Target, the uDENN domain of the human guanine nucleotide exchange protein SMCR8: LSGAKFSRDFILISEFSEQVGPQPLLTIPNDTKVFGTFDLNYFSLRIMSVDYQASFVGHPPGSAYPKLNFVEDSKVVLGDSKEGAFAYVHHLTLYDLEARGFVRPFCMAYISADQHKIMQQFQELSAEFSRASECLKTGNRKAFAGELEKKLKDLDYTRTVLHTETEIQKKAN

Starting binder, a 118-residue nanobody: QVQLVESGGGLVQPGGSLRLSCAASGFTFSNAYITWVRQAPGKGPEWIAVILGDGITNRTDSTKGRFTISRDNAKNTLYLQMTSLKPEDTALYYCAKREHPLSPGYYRGPGTQVTVSS

Backbone model:
């Protein structure tokens, strides 16, 4: 692990935050001793930036409603001499009512000081991270649909209350 | 104690320019991850830009080409140069810093108001 700023391989999950921009969300293992002097903020910015310049382009022609853009996962291997790290980087998007356009970019990275390991294990990393991504998307889609349904019910209730108050005011006159 | 204090806001006409400053203290500024964020009335926060100690930047698309982030490590100050201002840029602008990389907490300043109106 010569030149590395961390003591073992780890997984970094990063997100785009509306409040602070690209940021680390969690690591696996969740043990700060692993990182040593590794700069999680810098690395999260780096890996979130690799493919983030791609625009979310396209309203479907003729649609009366905006559709949620589906963005395919992307996969890249990168090296970073500043941190002494090599990484398999897996980009995905999840649905989030609090995010602009209801989508939030995420990135999952397997970080190692051993470039050879990353290259040798690329197919296994790709398969496992794709499986994890699909599990996350499946759960996220169900949760997002549930949250959206709840918000629609809350809005409908509010509309009903406002209509009732308006009718009461009309009758009192 | 971590302190972030913004200044340089004001009322400006569309097409105008402003330079915002964020004076920082209470932490090592030169390697800190500090960003500009804005929040319009009735809206959620919108991240604008970051500049790292080594000059690497990233920015949101909505202000691309009009806003430039910079830093002065000797003065512990972060800047946002805004040009070609539009009414939709009206917002409270503040700088923000993570309390700890894997913690949900963050510090922010009180912000400086930018109002773009004819």
């Amino acid at each position: 692990l010569s030149g590395a700023k961390f003591s073992r391989d780890f997984i970094l999950i990063s997100e785009f935050s509306e409040q602070v921009g690209p940021q680390p969300l969690l690591t696996i293992p969740n043990d700060t001793k692993v990182f040593g002097t590794f700069d999680l903020n810098y690395f999260s910015l780096r890996i979130m930036s690799v493919d983030y310049q791609a625009s979310f382009v396209g309203h479907p022609p003729g649609s009366a409603y905006p559709k949620l853009n589906f963005v395919e996962d992307s996969k890249v291997v990168l090296g970073d001499s500043k941190e002494g790290a090599f990484a398999y980087v897996h980009h995905l998007t999840l649905y989030d009512l609090e995010a602009r356009g209801f989508v939030r970019p995420f990135c999952m990275a397997y970080i190692s000081a051993d470039q050879h390991k990353i290259m040798q294990q690329f197919q296994e990393l790709s398969a496992e991270f794709s499986r994890a991504s699909e599990c996350l998307k499946t759960g996220n889609r169900k949760a997002f649909a549930g949250e959206l349904e709840k918000k629609l019910k809350d809005l409908d209730y509010t509309r009903t209350v406002l209509h009732t108050e308006t009718e009461i005011q009309k009758k009192a006159n | 104690q971590v302190q972030l204090v913004e200044s340089g806001g004001g009322l400006v006409q569309p097409g105008g320019s402003l330079r915002l400053s964020c004076a920082a203290s209470g932490f090592t500024f030169s390697n800190a991850y500090i960003t500009w964020v804005r929040q319009a009335p009735g809206k959620g926060p919108e991240w604008i830009a970051v500049i790292l100690g080594d000059g690497i930047t990233n920015r949101t698309d909505s202000t691309k080409g009009r806003f430039t982030i910079s830093r002065d490590n000797a003065k512990n100050t972060l800047y946002l140069q805004m040009t070609s201002l539009k009414p939709e840029d009206t917002a409270l602008y503040y700088c923000a810093k993570r309390e700890h990389p894997l913690s949900p907490g963050y510090y922010r300043g009180p912000g400086t108001q930018v109002t773009v109106s004819s």

The target site includes a stretch of strand and loop from Phe16 to Leu25 and a helical face carrying Leu40, Asn41, Tyr42, Leu45, Arg46, Met48 and Ser49. Target loops add Phe38, Asp39, Lys82 and Arg100.

All structures and binding effects here are computed estimates that only experiments could confirm. Numbering is sequential along each chain, with no antibody scheme applied. Each variant is made from, and compared with, the parent sequence, meaning the best design so far.

## Variant 1: positions 98 and 102

Two swaps fall in CDR3: arginine 98 to valine and leucine 102 to tryptophan. Arg98 touches target Val20 and hydrogen-bonds to Gln23, while Leu102 lies against target Pro24, Leu26, Thr27 and Leu40. Predicted binding is sharply reduced, and both swaps are dropped. The binder cannot be placed reliably on the target, so no contacts are available to explain the loss.

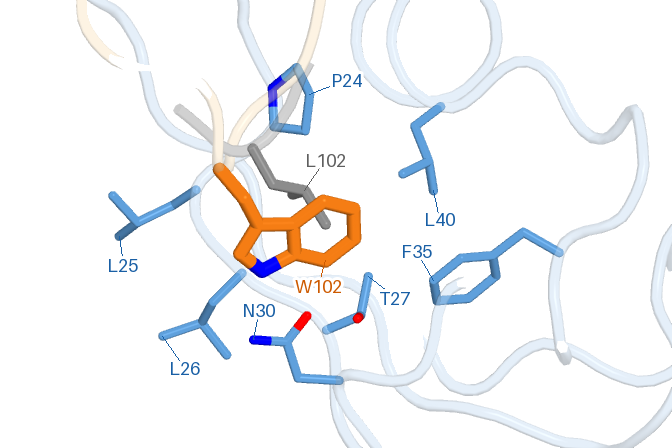
Leucine 102 to tryptophan near target Pro24, Leu26 and Leu40, with the old side chain gray, the new one orange and target residues blue. Throughout, dashed lines are the polar contacts of just the one model drawn; the text goes by what most predictions agree on, which may be fewer bonds.

## Variant 2: positions 58 and 104

This variant takes asparagine 58 to phenylalanine in CDR2 and proline 104 to arginine in CDR3. Asn58 touches target Leu45, and Pro104 has no consistent partner. The modelled interaction gets stronger, making this the parent sequence. Phe58 spreads over target Leu45, Arg46 and Ser49, while Arg104 only grazes target Leu25. Broader coverage of the helix may outweigh the loss of salt bridges to target Lys82 and Arg100, though neither swap is tested alone.

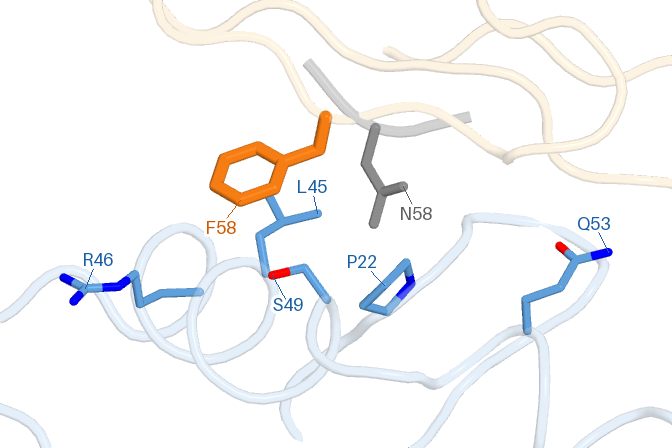
Asparagine 58 to phenylalanine beside target Leu45, Arg46 and Ser49.

## Variant 3: positions 33 and 96

The swaps are tyrosine 33 to isoleucine in CDR1 and alanine 96 to isoleucine in CDR3. Tyr33 rests on target Asn41 and Leu45, and Ala96 brushes target Gln19 and Val20. Predicted binding is essentially unchanged, so the parent sequence stays. Ile33 keeps only the Asn41 contact, and Ile96 remains peripheral. The salt bridges return, perhaps offsetting the lost packing.

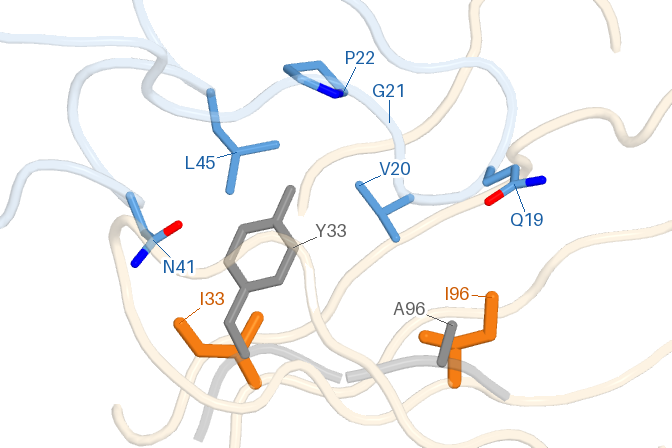
Tyrosine 33 and alanine 96 to isoleucine, with target Gln19, Val20, Asn41 and Leu45.

## Variant 4: positions 58 and 102

Phenylalanine 58 to arginine is paired with leucine 102 to isoleucine. Phe58 covers target Leu45, Arg46 and Ser49, and Leu102 meets target Pro24, Leu26 and Leu40. The variant ranks worse and is set aside. Arg58 hydrogen-bonds to target Ser49 but leaves Arg46, possibly through charge repulsion. Ile102, which branches closer to its backbone, trades target Pro24 and Leu26 for Phe35.

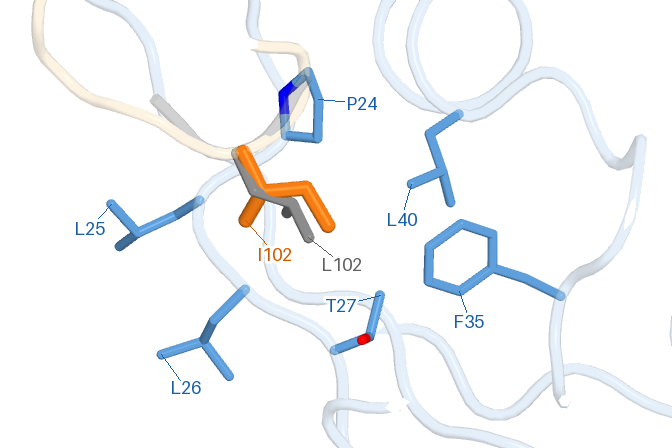
Leucine 102 to isoleucine among target Pro24, Leu26, Phe35 and Leu40.

## Variant 5: positions 56 and 58

Both swaps are in CDR2: isoleucine 56 to threonine and phenylalanine 58 to leucine. Ile56 skims target Tyr42, and Phe58 lies along the same helix. The pair is predicted to impair binding and is not kept. Thr56 hardly reaches target Leu45, while Leu58 touches target Pro22, Leu45 and Ser49 but loses Arg46. Leucine may cover this surface less well than a flat ring.

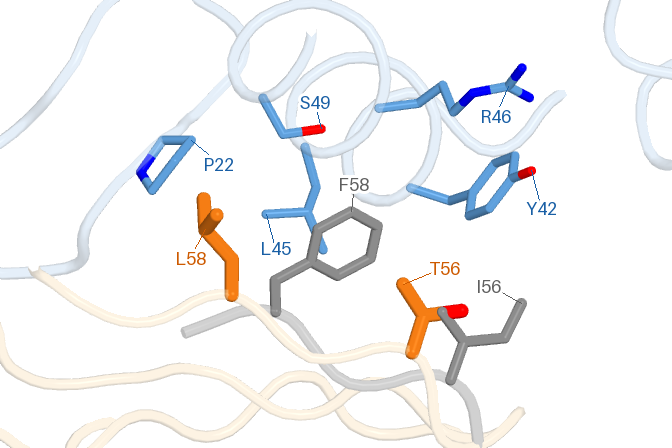
Isoleucine 56 to threonine and phenylalanine 58 to leucine, with target Pro22, Tyr42, Leu45 and Ser49.

## Variant 6: position 35

The single swap is threonine 35 to leucine, at a CDR1 position just within reach of target Val20. The variant ranks about the same, leaving the parent sequence in place. Leu35 makes equally faint contact, so its extra hydrophobic surface probably goes unused.

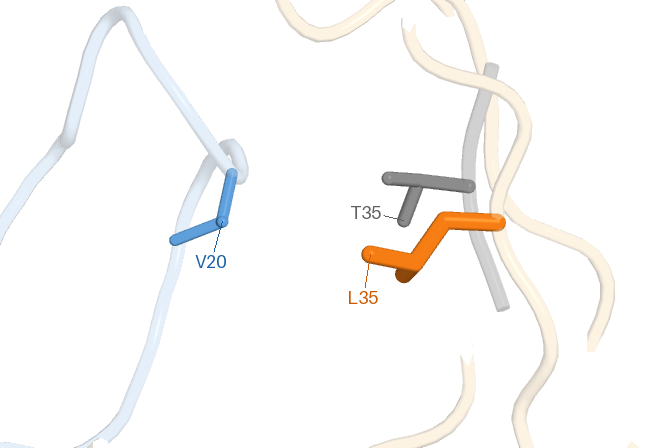
Threonine 35 to leucine near target Val20.

## Variant 7: positions 98 and 102

Here arginine 98 to tyrosine accompanies leucine 102 to tryptophan. Arg98 hydrogen-bonds to target Gln23 and Asn41, and Leu102 contacts target Pro24, Leu26 and Leu40. This variant is predicted to bind more weakly and is dropped. Tyr98 hydrogen-bonds to the target backbone from Val20 to Pro22, and Trp102 adds target Leu25, Thr27 and Phe35. These richer contacts do not explain the decline.

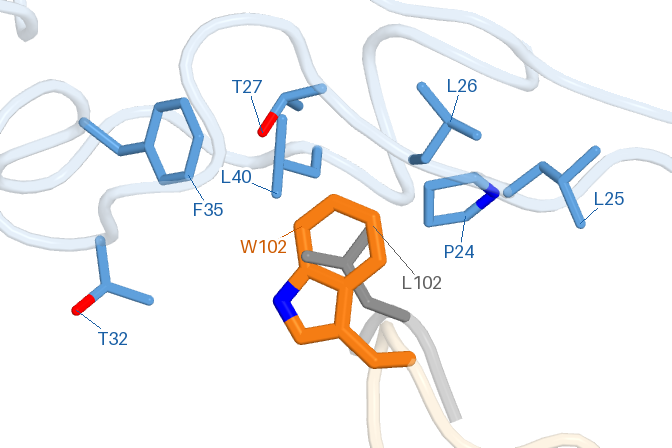
Leucine 102 to tryptophan, with target Pro24 through Thr27, Phe35 and Leu40.

## Variant 8: positions 35 and 54

Threonine 35 to isoleucine comes with aspartate 54 to glutamine in CDR2. The old residues lightly touch target Val20 and Lys82, respectively. The modelled interaction gets weaker, and the parent sequence stands. Ile35 settles against Val20, but Gln54 finds no lasting partner. Removing a negative charge near the target's lysine may be the cost, although that swap is not isolated.

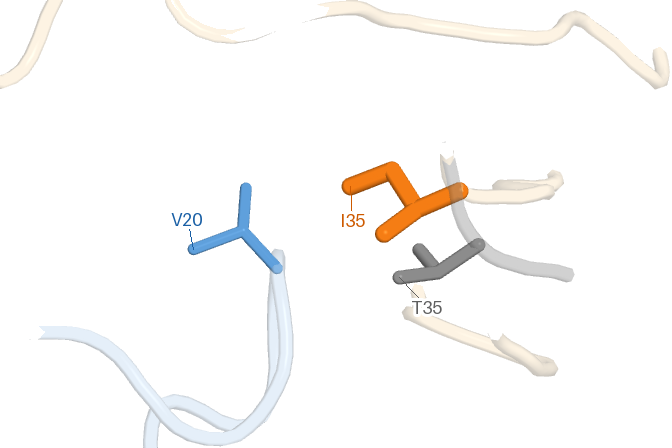
Threonine 35 to isoleucine beside target Val20.

## Variant 9: positions 33 and 102

The swaps are tyrosine 33 to proline and leucine 102 to asparagine. Tyr33 sits on target Asn41 and Leu45, and Leu102 on target Pro24, Leu26 and Leu40. Predicted binding is improved, and both swaps enter the parent sequence.

The binder shifts on the target. Pro33 keeps the Leu45 contact, and Asn102 both touches target Leu40 and hydrogen-bonds to its backbone. Binder Trp47 regains a backbone hydrogen bond with target Glu18, and binder Phe58 reaches target Pro22. A compact residue at 33 and a short amide suited to exposed backbone at 102 may together allow a better fit.

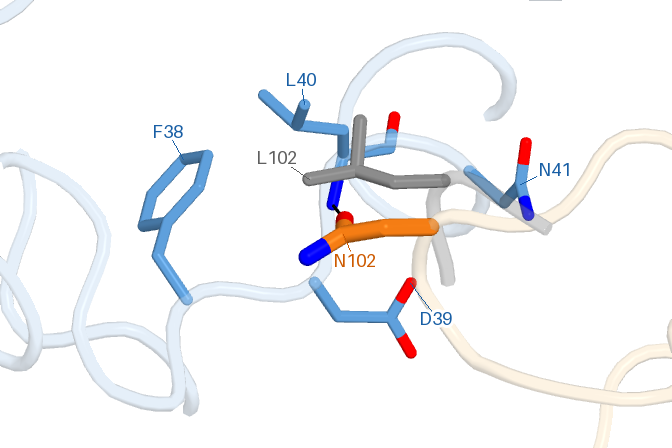
Leucine 102 to asparagine near target Phe38 through Asn41, with the old binder overlaid on the new pose.

## Variant 10: positions 50 and 102

Valine 50 to leucine in CDR2 is combined with asparagine 102 to methionine. Binder Val50 touches target Leu45, and Asn102 holds the backbone of target Leu40. The variant ranks far worse and is discarded. The binder adopts a different pose, with Leu50 still on Leu45 and Met102 against target Pro24 through Thr27. Methionine cannot replace the amide's hydrogen bond, and added bulk at 50 may also disturb the fit.

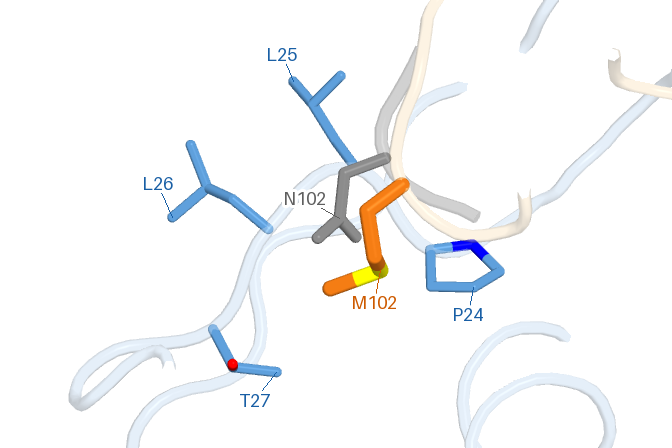
Asparagine 102 to methionine near target Pro24 through Thr27, with the old binder overlaid on the new pose.

## Variant 11: position 106

This variant changes tyrosine 106 to tryptophan in CDR3. Tyr106 leans on target Val20 and hydrogen-bonds to its backbone. The variant is predicted to bind more tightly and becomes the parent sequence. Trp106 keeps the packing without the hydrogen bond, while binder Arg98 gains a hydrogen bond to target Gln23. The larger ring may cover the valine better or help position CDR3.

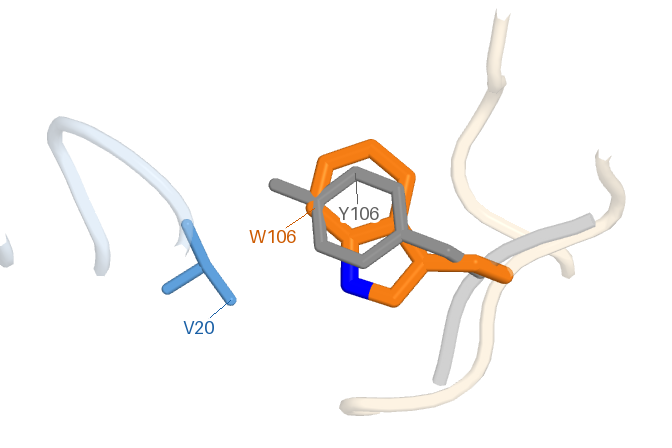
Tyrosine 106 to tryptophan at target Val20.

## Variant 12: positions 58 and 98

The swaps are phenylalanine 58 to arginine and arginine 98 to glutamine. Phe58 now sits among target Phe16, Pro22, Met48 and Ser49, while Arg98 bonds to target Gln23 and touches Asn41. Predicted binding is reduced, so neither is kept. Arg58 hydrogen-bonds to the backbone of target Met48 but leaves Phe16 and Pro22. Gln98 bonds to target Asp39, and binder His100 and Pro101 lose their backbone bonds to target Asn41. Both the lost nonpolar packing and the loosened CDR3 could contribute.

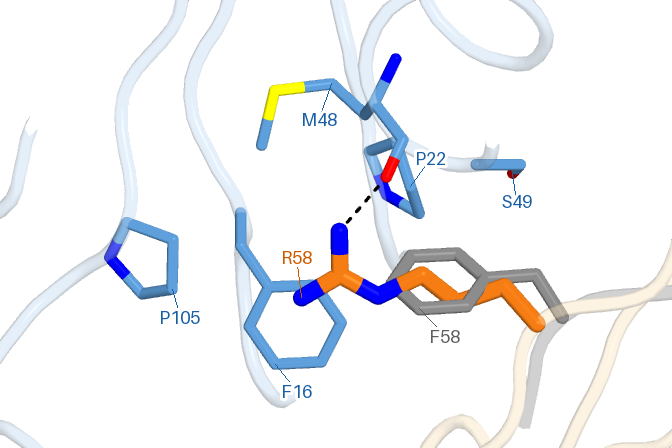
Phenylalanine 58 to arginine among target Phe16, Pro22, Met48 and Ser49.

## Variant 13: positions 58 and 102

Phenylalanine 58 to tyrosine joins asparagine 102 to tyrosine. Phe58 occupies the patch around target Phe16 and Pro22, and Asn102 hydrogen-bonds to the backbone of target Phe38 and Leu40. Together the swaps are predicted to impair binding, and they are dropped. Tyr58 moves to target Leu45 and Val50. Tyr102 lies on target Phe35 and Leu40 and bonds to the Gly36 backbone, probably being too long to reproduce asparagine's bonds.

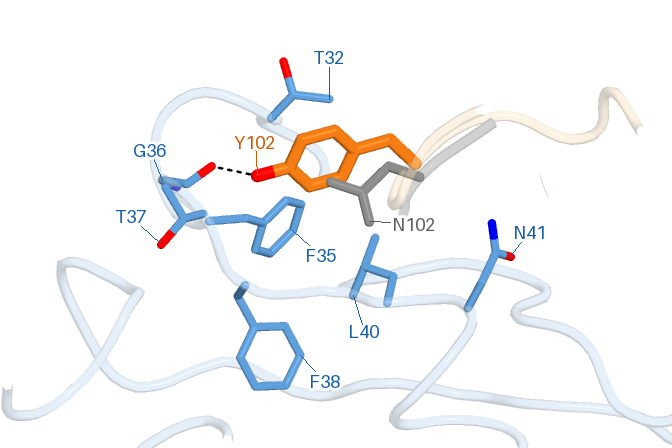
Asparagine 102 to tyrosine, with target Phe35, Gly36, Phe38 and Leu40.

## Variant 14: position 101

The swap is proline 101 to serine in CDR3. Pro101 touches target Asp39 and hydrogen-bonds through its backbone to target Asn41. The modelled interaction holds about level, and the parent sequence is retained. Ser101 makes the same contacts, suggesting that the backbone matters more here than the side chain.

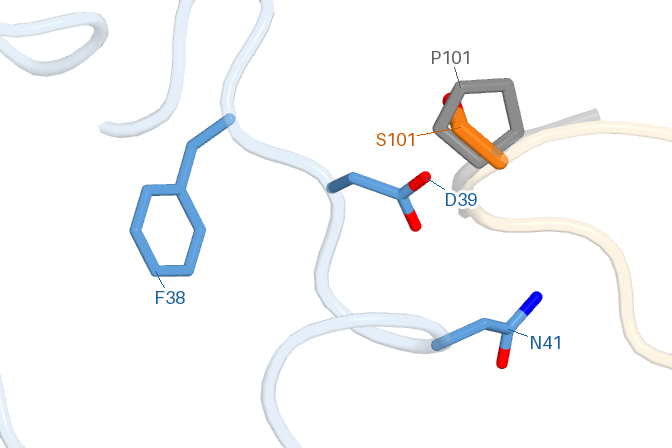
Proline 101 to serine beside target Phe38, Asp39 and Asn41.

## Variant 15: position 58

Phenylalanine 58 to tyrosine now appears alone, altering the ring that contacts target Phe16, Pro22, Met48 and Ser49. The variant ranks about the same, so Phe58 stays. Tyr58 keeps all those partners except Met48. The hydroxyl seems tolerated, which points to Tyr102, alone or in combination, as the liability in variant 13.

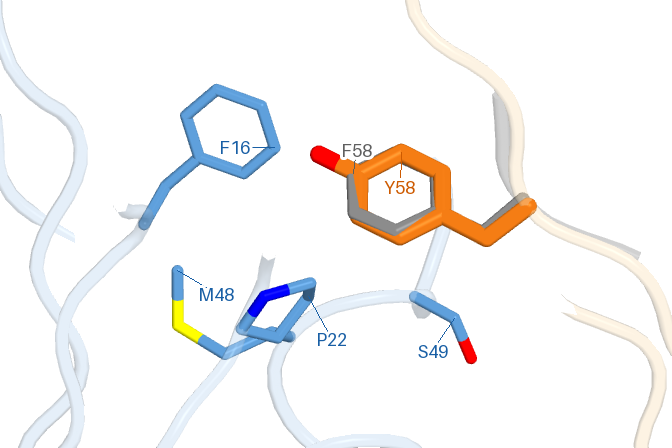
Phenylalanine 58 to tyrosine among target Phe16, Pro22, Met48 and Ser49.

## Variant 16: positions 58 and 98

Phenylalanine 58 to methionine is paired with arginine 98 to glutamine. Phe58 fills the same target patch, and Arg98 engages target Gln23 and Asn41. The modelled interaction gets much weaker, and the variant is set aside. Met58 exchanges target Met48 for Tyr52, while Gln98 hydrogen-bonds to Asn41 instead of Gln23. As in variant 12, the ring and the arginine are lost together, so their shares of the penalty cannot be separated.

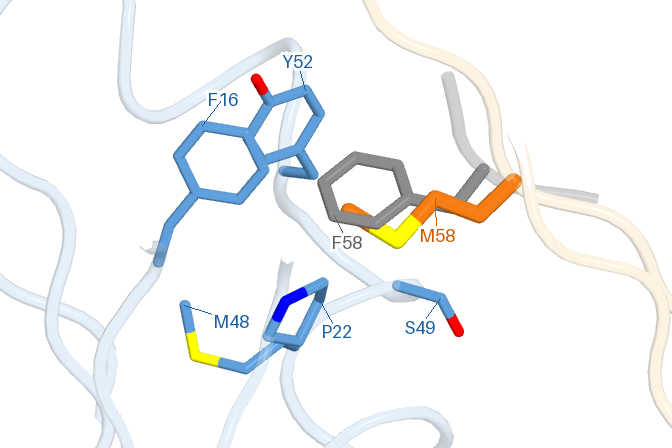
Phenylalanine 58 to methionine, with target Phe16, Pro22, Met48, Ser49 and Tyr52.

## Variant 17: positions 52 and 56

The CDR2 swaps are leucine 52 to phenylalanine and isoleucine 56 to glutamine. Leu52 rests on target Leu45, and Ile56 grazes target Arg46 and Ser49. This variant is predicted to bind more weakly and is not carried forward. Phe52 spans target Tyr42, Leu45, Arg46 and Ser49, and Gln56 hydrogen-bonds to Arg46. However, binder Arg98 loses its bond to target Gln23, so gains on the helix may come at the strand's expense.

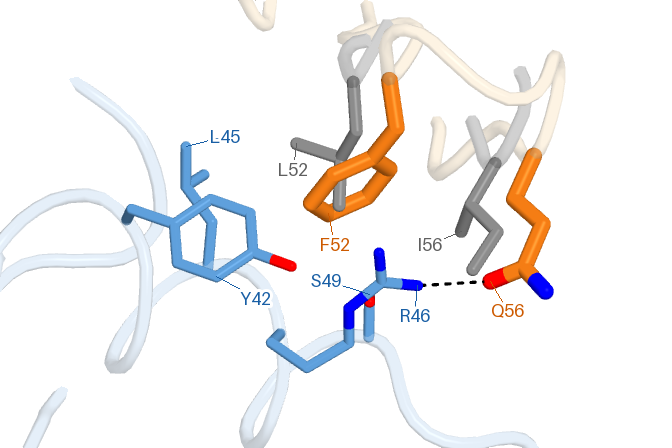
Leucine 52 to phenylalanine and isoleucine 56 to glutamine along target Tyr42, Leu45, Arg46 and Ser49.

## What the predictions favor

The best design overall is variant 11: QVQLVESGGGLVQPGGSLRLSCAASGFTFSNAPITWVRQAPGKGPEWIAVILGDGITFRTDSTKGRFTISRDNAKNTLYLQMTSLKPEDTALYYCAKREHPNSRGWYRGPGTQVTVSS

It differs from the start by Pro33, Phe58, Asn102, Arg104 and Trp106, ranks far better, and has a confidently predicted interface.

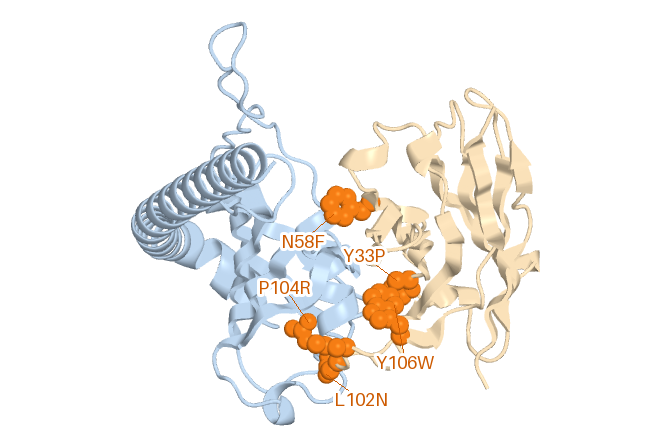
The whole final complex, with the target pale blue, the binder pale orange and side chains that differ from the start as orange spheres.

The predictions favor a nonpolar core. Framework Trp47 of the binder covers target Phe16 and Val20 through Pro22, and binder position 58 prefers an aromatic ring, phenylalanine or tyrosine, against the same Phe16 and Pro22. Binder Pro33, Val50 and Leu52 gather around target Leu45. At binder position 106, tryptophan against target Val20 is the only gain traced to a single swap.

Beside that core, the models favor a polar CDR3. Binder Arg98 and Arg104 hydrogen-bond to target Gln23, the short amide of Asn102 reaches the backbone of target Phe38 and Leu40, and the loop's own backbone holds target Asn41. Outside the loop, binder Glu46 forms a salt bridge with target Arg100.

The binder changes to avoid are replacing Arg98, removing the ring at 58, placing a bulky residue at 102, and enlarging 50 or 52, though all of this evidence comes from paired swaps. Several of those variants add contacts yet rank worse, so the predictions favor side chains that preserve the whole arrangement over ones that simply touch more of the target.